The binder covers a mixed surface on an actinomycete target, the mycothiol-dependent maleylpyruvate isomerase metal-binding domain-containing protein. Aromatic side chains project from one helix, a neighbouring loop presents prolines and a leucine, and polar and basic residues lie alongside. A 64-residue minibinder lays two helices across this surface.

Target sequence: MVDTHSRRPVEIWPLVHAERAALATDVMHLTDEQWSTRSLCSDLSVREVLAHLTAGANLNGLRWFAGVVRCRFDFDKQVAMRLAEQLGDAPAETLDRFRRAVASKSKPPLPVIAMLGETIVHGEDIRHPLGIRHDSPIATLTRIAEYYRSTDQVVVAKTRVKGLRLVATDGPFTSGEGPLVSGRTLALIMAMTGRTRFCDELHGDGVPTLRDRSPAHDTSTPK

Starting binder sequence: MFSISEEDFNLLMDEAEDYFNNGDYKNFFSTILYIFMMVAREREISPEGDELYEKLIRFVRRLA

This is the structural model for those sequences.
Amino acid sequence: MVDTHSRRPVEIWPLVHAERAALATDVMHLTDEQWSTRSLCSDLSVREVLAHLTAGANLNGLRWFAGVVRCRFDFDKQVAMRLAEQLGDAPAETLDRFRRAVASKSKPPLPVIAMLGETIVHGEDIRHPLGIRHDSPIATLTRIAEYYRSTDQVVVAKTRVKGLRLVATDGPFTSGEGPLVSGRTLALIMAMTGRTRFCDELHGDGVPTLRDRSPAHDTSTPK
Amino acid sequence: MFSISEEDFNLLMDEAEDYFNNGDYKNFFSTILYIFMMVAREREISPEGDELYEKLIRFVRRLA
Repeated sequence: MVDTHSRRPVEIWPLVHAERAALATDVMHLTDEQWSTRSLCSDLSVREVLAHLTAGANLNGLRWFAGVVRCRFDFDKQVAMRLAEQLGDAPAETLDRFRRAVASKSKPPLPVIAMLGETIVHGEDIRHPLGIRHDSPIATLTRIAEYYRSTDQVVVAKTRVKGLRLVATDGPFTSGEGPLVSGRTLALIMAMTGRTRFCDELHGDGVPTLRDRSPAHDTSTPK
Repeated sequence: MFSISEEDFNLLMDEAEDYFNNGDYKNFFSTILYIFMMVAREREISPEGDELYEKLIRFVRRLA
């Protein structure tokens, strides 16, 4: 039996690499108009979200700290700087940079499970506006949901779902007590991370509360 | 709003130990420095930060 609470790097990196590879395939043939489409992440385009993922895959802890100092502890400024470094001159270069980073084990000094979450959540930030469907394994999504219920480090997910009872309909994930929020595991993850439109897929008396929290508290900062 | 949960702390501590045991000292150092920074911020807003700080110090001393 696979331990769904194991978050060891050796067990998580293959999942990260699989999700990156799937995303690279899904965006391989986008038109220029599709690259310019607004993502679900703040005011970033699909292209910019992909560059953000590449930036995280090309950082290491030392470069991250150098950036903190260089940006005078303005973390959003570093995120923007690292994103700009990975855009390239055109969408084709943006994609090429991401493809070269698919197998990377470099990361900011965040837990490796956060990289998996970033890949899945930002992958959906790209896919959803483009009408592209991707089915991550439920076991993978369950690991991410369990991480997000316990952290505000990458996104303010723990605080956002406080006082609500989350129940996945397509897997074993549950969390908390209180008014019900129920639906697909991926929809729960996206709502937990501030993507308000995923509340349209969710049901229960807790949904209005969750919807109200998302725009006011979501400063979705690409990692 | 910016805080480190006990779960994030435990995950990062485990990664730091793995880095140390595998000889990846650059990632070990940067991970420990990150944990220290986050715990220092938590100590400003919560007594739980003192408990995390003591755990961090014990870990570092154990490796020395």

All structures and effects described here are computed by a prediction model rather than measured, and real binding may differ. Each candidate is made from, and compared with, the working design, the best so far, which is initially the starting sequence.

## Candidate 1: position 34

The edit is tyrosine 34 to phenylalanine, in the binder's second helix. Tyr34 rests against target Trp64, Phe65, Pro109 and Gln153, and hydrogen bonds to Gln153. The predicted interaction is essentially unaffected, and tyrosine stays. Phenylalanine loses the hydrogen bond but keeps the packing and adds target Leu110, suggesting that the ring matters more than its hydroxyl.

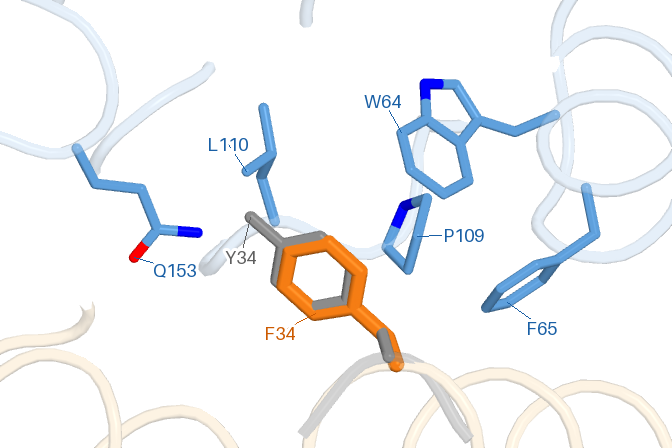
Tyrosine 34 (gray) to phenylalanine (orange), with target Trp64, Phe65, Pro109, Leu110 and Gln153 in blue. The close-ups each come from a single predicted structure, whose polar contacts are dashed; the text goes by what most predictions agree on, which may be fewer bonds.

## Candidate 2: positions 1 and 33

Methionine 1 to threonine accompanies leucine 33 to tryptophan. Met1 has no stable target contact, while Leu33, in the second helix, meets target Phe65. Computed affinity declines, and neither edit is kept. Thr1 finds no lasting partner and Trp33 still meets Phe65, so the contacts leave the decline unexplained.

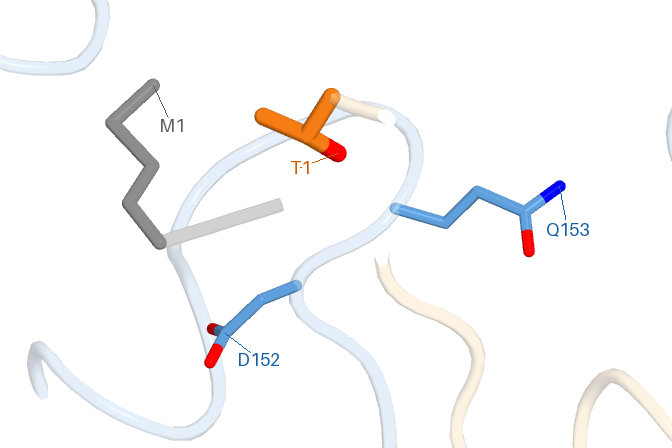
Methionine 1 to threonine near target Asp152 and Gln153, with the old binder overlaid on the new pose.

## Candidate 3: positions 2 and 34

Phenylalanine 2 to threonine alters a residue of the binder's N-terminal loop that has no consistent partner, and tyrosine 34 to valine removes the ring lying against target Trp64, Phe65 and Pro109. The prediction is for a much worse binder, which is set aside. The model cannot place it reliably. Valine may be too short to replace the ring, although neither edit is isolated.

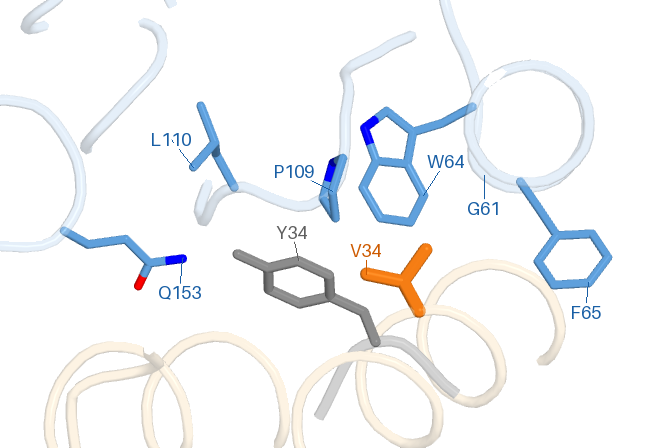
Tyrosine 34 to valine, with target Trp64, Phe65, Pro109 and Gln153.

## Candidate 4: positions 8 and 33

The edits are aspartate 8 to glutamate and leucine 33 to arginine. Asp8, in the first helix, hydrogen bonds to target Tyr147 and Thr151 and touches Gln153; Leu33 covers target Phe65. The modelled interaction suffers severely, and the working design stands. No dependable binding arrangement emerges. The longer acid, the charge beside an aromatic ring, or both could be responsible.

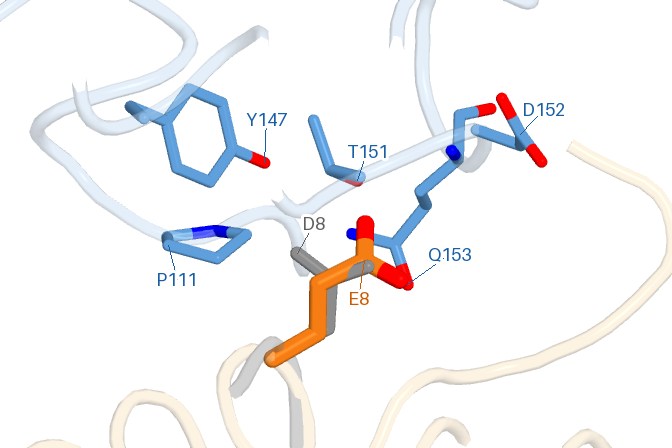
Aspartate 8 to glutamate, overlaid on the earlier pose, with target Tyr147, Thr151 and Gln153.

## Candidate 5: position 30

Serine 30 to leucine enlarges a second-helix residue that touches target Gly61 and Phe65. Predicted affinity declines, so serine remains. Leucine keeps both contacts and adds target Leu62, while binder Phe2 reaches target Gln153. These gains do not explain the result, and show that more contact need not mean a better fit.

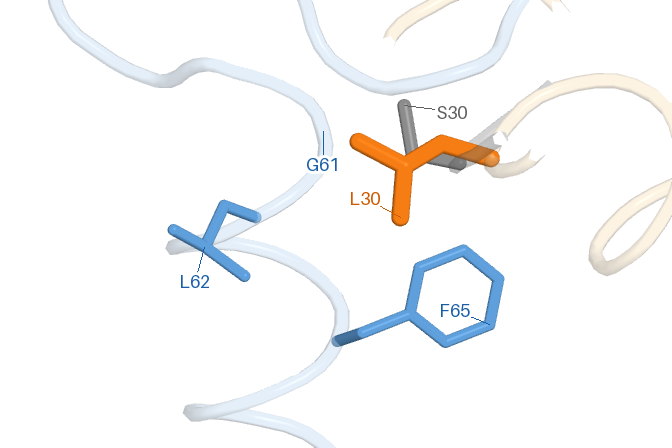
Serine 30 to leucine, with target Gly61, Leu62 and Phe65.

## Candidate 6: position 12

Leucine 12 to methionine changes a first-helix residue lying against target Leu110 and Pro111. By prediction this is probably a neutral change, and it is not adopted. Met12 retains only Pro111. Elsewhere, binder Glu7 switches its salt bridge from target Arg7 to Lys158, Ser5 and Asp8 lose hydrogen bonding, and Phe2 and Tyr19 gain packing. The gains and losses may cancel.

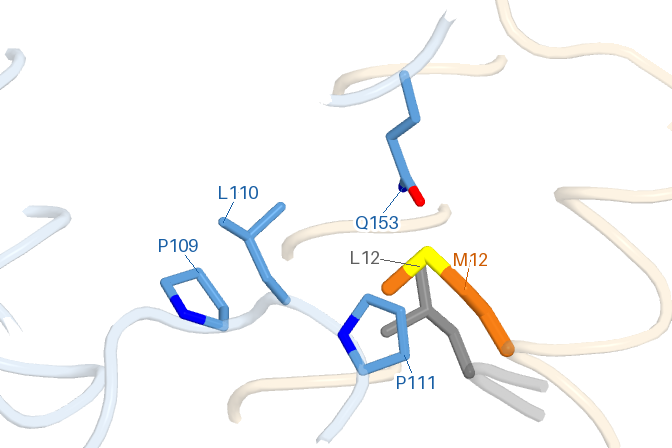
Leucine 12 to methionine, with target Pro109, Leu110 and Pro111.

## Candidate 7: position 33

Leucine 33 to lysine replaces a nonpolar partner of target Phe65. The computed interaction suffers greatly, and leucine stays. The variant has no reliable placement on the target. Burying a charge is probably costly here, which also fits the arginine in candidate 4.

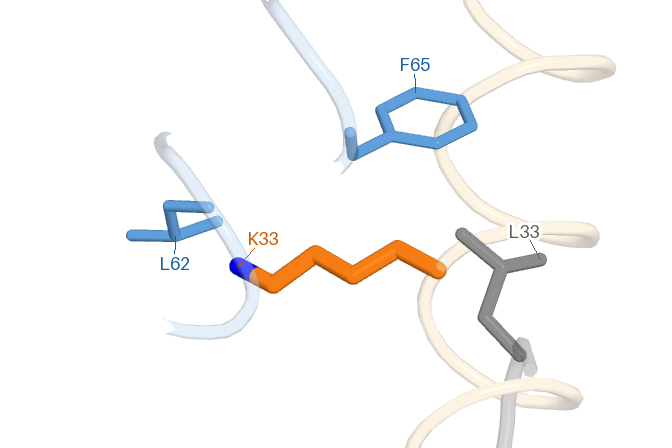
Leucine 33 to lysine, with target Leu62 and Phe65.

## Candidate 8: positions 8 and 11

Aspartate 8 to alanine is paired with leucine 11 to isoleucine. Asp8 hydrogen bonds to target Tyr147 and Thr151; Leu11, a helical turn away, nestles among target Arg7, Pro111 and Tyr147. Expected affinity falls sharply, and both edits are dropped. The bound position becomes uncertain. Alanine's side chain cannot hydrogen bond and isoleucine branches closer to the backbone, so either could disturb the fit.

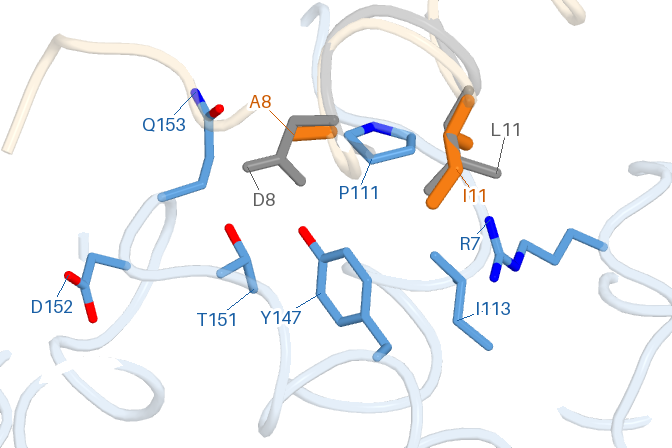
Leucine 11 to isoleucine and aspartate 8 to alanine, with target Arg7, Pro111, Tyr147 and Thr151.

## Candidate 9: position 2

Phenylalanine 2 to glycine removes a loop side chain with no lasting target contact. The model indicates a better binder, which becomes the working design. The Gly2 backbone hydrogen bonds with target Gln153, including its main chain. Binder Glu7 trades target Arg7 for Lys158, Tyr19 reaches target Pro9, Asp8 leaves target Tyr147 and settles against Thr151, and Leu12 releases target Leu110. Glycine's small size and flexibility probably let the loop approach closely.

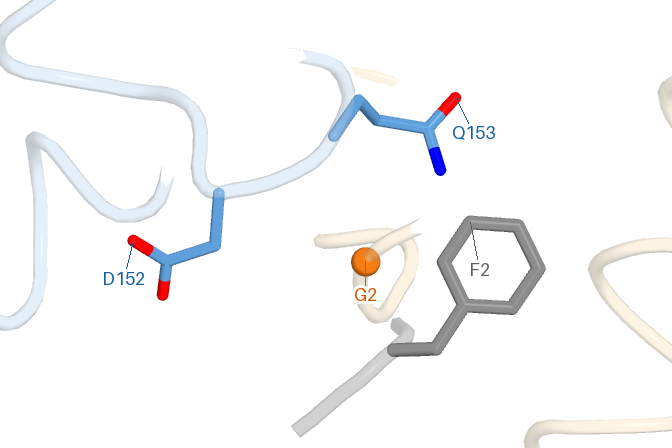
Phenylalanine 2 to glycine, with target Asp152 and Gln153.

## Candidate 10: positions 5 and 34

Serine 5 to aspartate joins tyrosine 34 to phenylalanine. Ser5, in the loop, hydrogen bonds to the backbone of target Ser150; Tyr34 occupies the aromatic patch and bonds to target Gln153. The predicted interaction suffers, and neither edit is retained. Both bonds disappear, and Asp5 pairs with target Lys158 as binder Glu7 loses it. Since Phe34 alone is neutral in the starting design, Asp5 is the likelier cause.

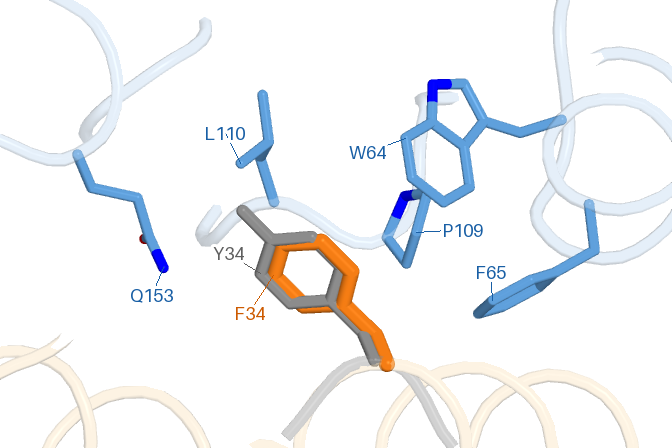
Tyrosine 34 to phenylalanine, with target Trp64, Phe65, Pro109, Leu110 and Gln153.

## Candidate 11: position 8

Aspartate 8 to asparagine neutralizes a side chain that hydrogen bonds to target Thr151 and touches Gln153. Modelled affinity declines steeply, so aspartate stays. Asn8 bonds instead to target Tyr147 and Gln153, while binder Gly2 loses its main-chain pairing with Gln153 and Glu7 its salt bridge. Because the two side chains are similar in size, the carboxylate itself probably organizes this polar network.

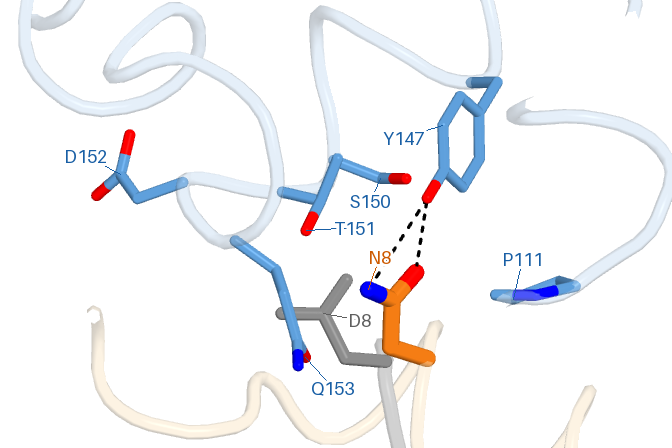
Aspartate 8 to asparagine, with target Tyr147, Thr151 and Gln153.

## Candidate 12: position 3

Serine 3 to aspartate alters a loop residue whose backbone hydrogen bonds to target Gln153. The variant is predicted to bind less well and is set aside. Asp3 loses that bond and only grazes target Asp152 and Gln153. Repulsion from Asp152 may displace the loop.

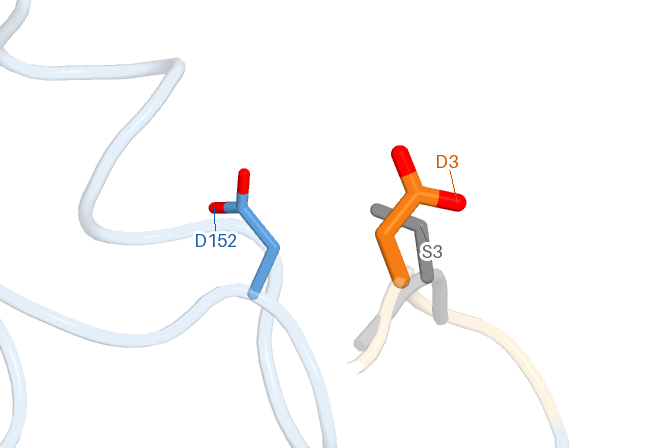
Serine 3 to aspartate, with target Asp152.

## Candidate 13: position 37

Methionine 37 to tyrosine changes a second-helix residue resting on target Trp64 and Phe75. The computed interaction is little affected, and methionine remains. Tyrosine keeps Phe75 and exchanges Trp64 for target Phe65 and Phe73. Binder Phe29 gains target Leu62, while Glu15 loses its salt bridge to target Lys107. This aromatic surface seems to accept either side chain.

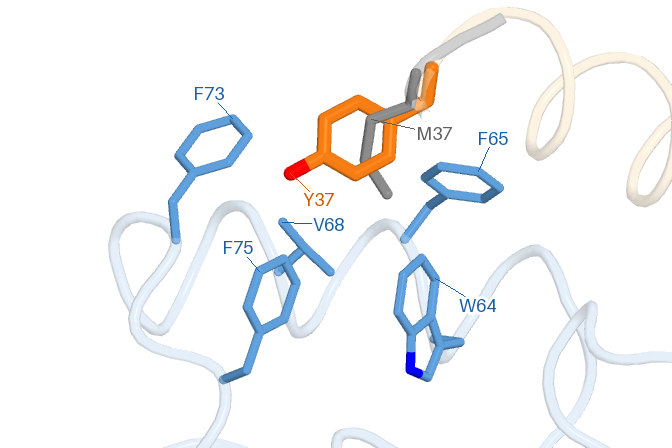
Methionine 37 to tyrosine, with target Trp64, Phe65, Phe73 and Phe75.

## Candidate 14: positions 4 and 30

The edits are isoleucine 4 to phenylalanine and serine 30 to phenylalanine. Ile4, in the loop, brushes target Gln153, and Ser30 now touches only target Gly61. Predicted affinity improves, and both edits enter the working design. Phe4 lies against Gln153, Phe30 spans target Gly61, Leu62 and Phe65, and binder Gly2 shifts its main-chain pairing to target Asp152. Flat rings may suit these surfaces, but neither earns sole credit, especially as leucine in candidate 5 reaches the same residues as Phe30 and fares worse than serine.

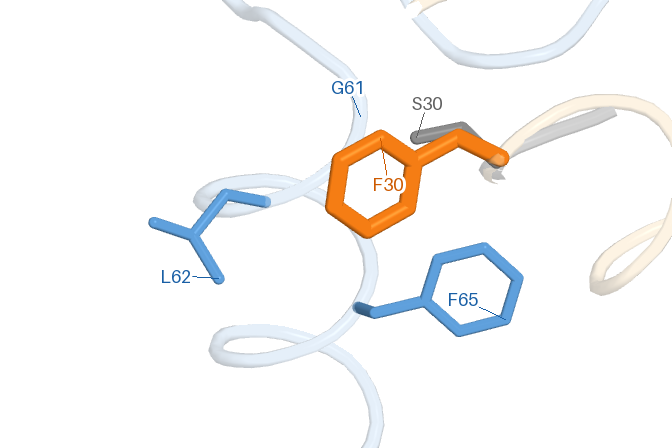
Serine 30 to phenylalanine, with target Gly61, Leu62 and Phe65.

## Candidate 15: positions 7 and 9

Glutamate 7 to tyrosine and phenylalanine 9 to leucine both lie in the first helix. Glu7 touches target Ser150 and pairs with Lys158; Phe9 has no regular target partner. The variant is expected to bind better, and both edits are kept. Tyr7 gives up the salt bridge but hydrogen bonds to target Arg7 and rests on Tyr147, Ser150 and Thr151. This broader fit plausibly helps, though binder Leu9, still without a partner, could contribute indirectly.

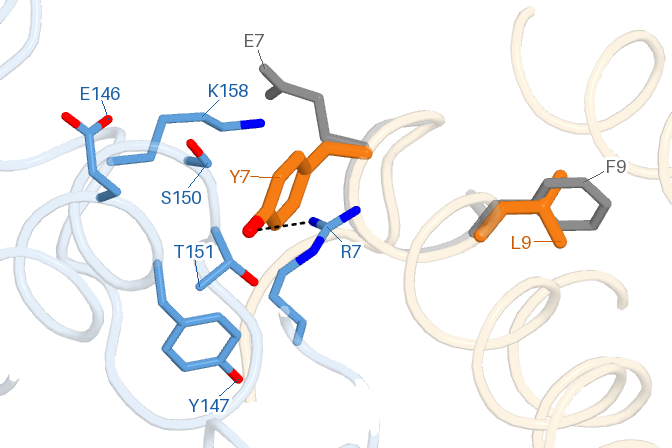
Glutamate 7 to tyrosine and phenylalanine 9 to leucine, with target Arg7, Tyr147, Ser150, Thr151 and Lys158.

## What the surface favors

Candidate 15 is the best design overall and is predicted to bind far better than the start. It carries Gly2, Phe4, Tyr7, Leu9 and Phe30.

Final binder sequence: MGSFSEYDLNLLMDEAEDYFNNGDYKNFFFTILYIFMMVAREREISPEGDELYEKLIRFVRRLA

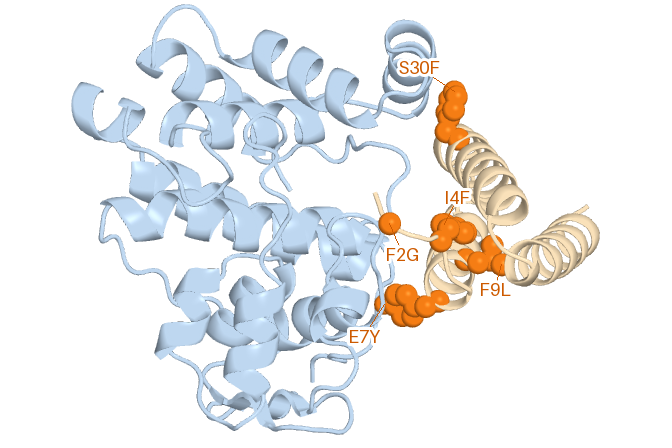
The final complex, with the target pale blue, the binder pale orange and side chains that differ from the start as orange spheres.

Against the target's polar stretch from Ser150 to Gln153, the predictions favor a binder loop that bonds through its backbone, with glycine at 2 and serine at 3, beside aspartate at 8. They also favor aromatic residues at 4, 7 and 30, each tested only within a pair of edits. Binder Leu11 and Leu12 cover target Pro111, with methionine tolerated at 12, and Glu15, never varied, pairs with target Lys107.

Against target Trp64 and Phe65, the predictions favor leucine at 33, an aromatic ring at 34, and methionine or tyrosine at 37. They disfavor positive charge at 33, asparagine at 8, leucine at 30, and aspartate at 3 and probably at 5.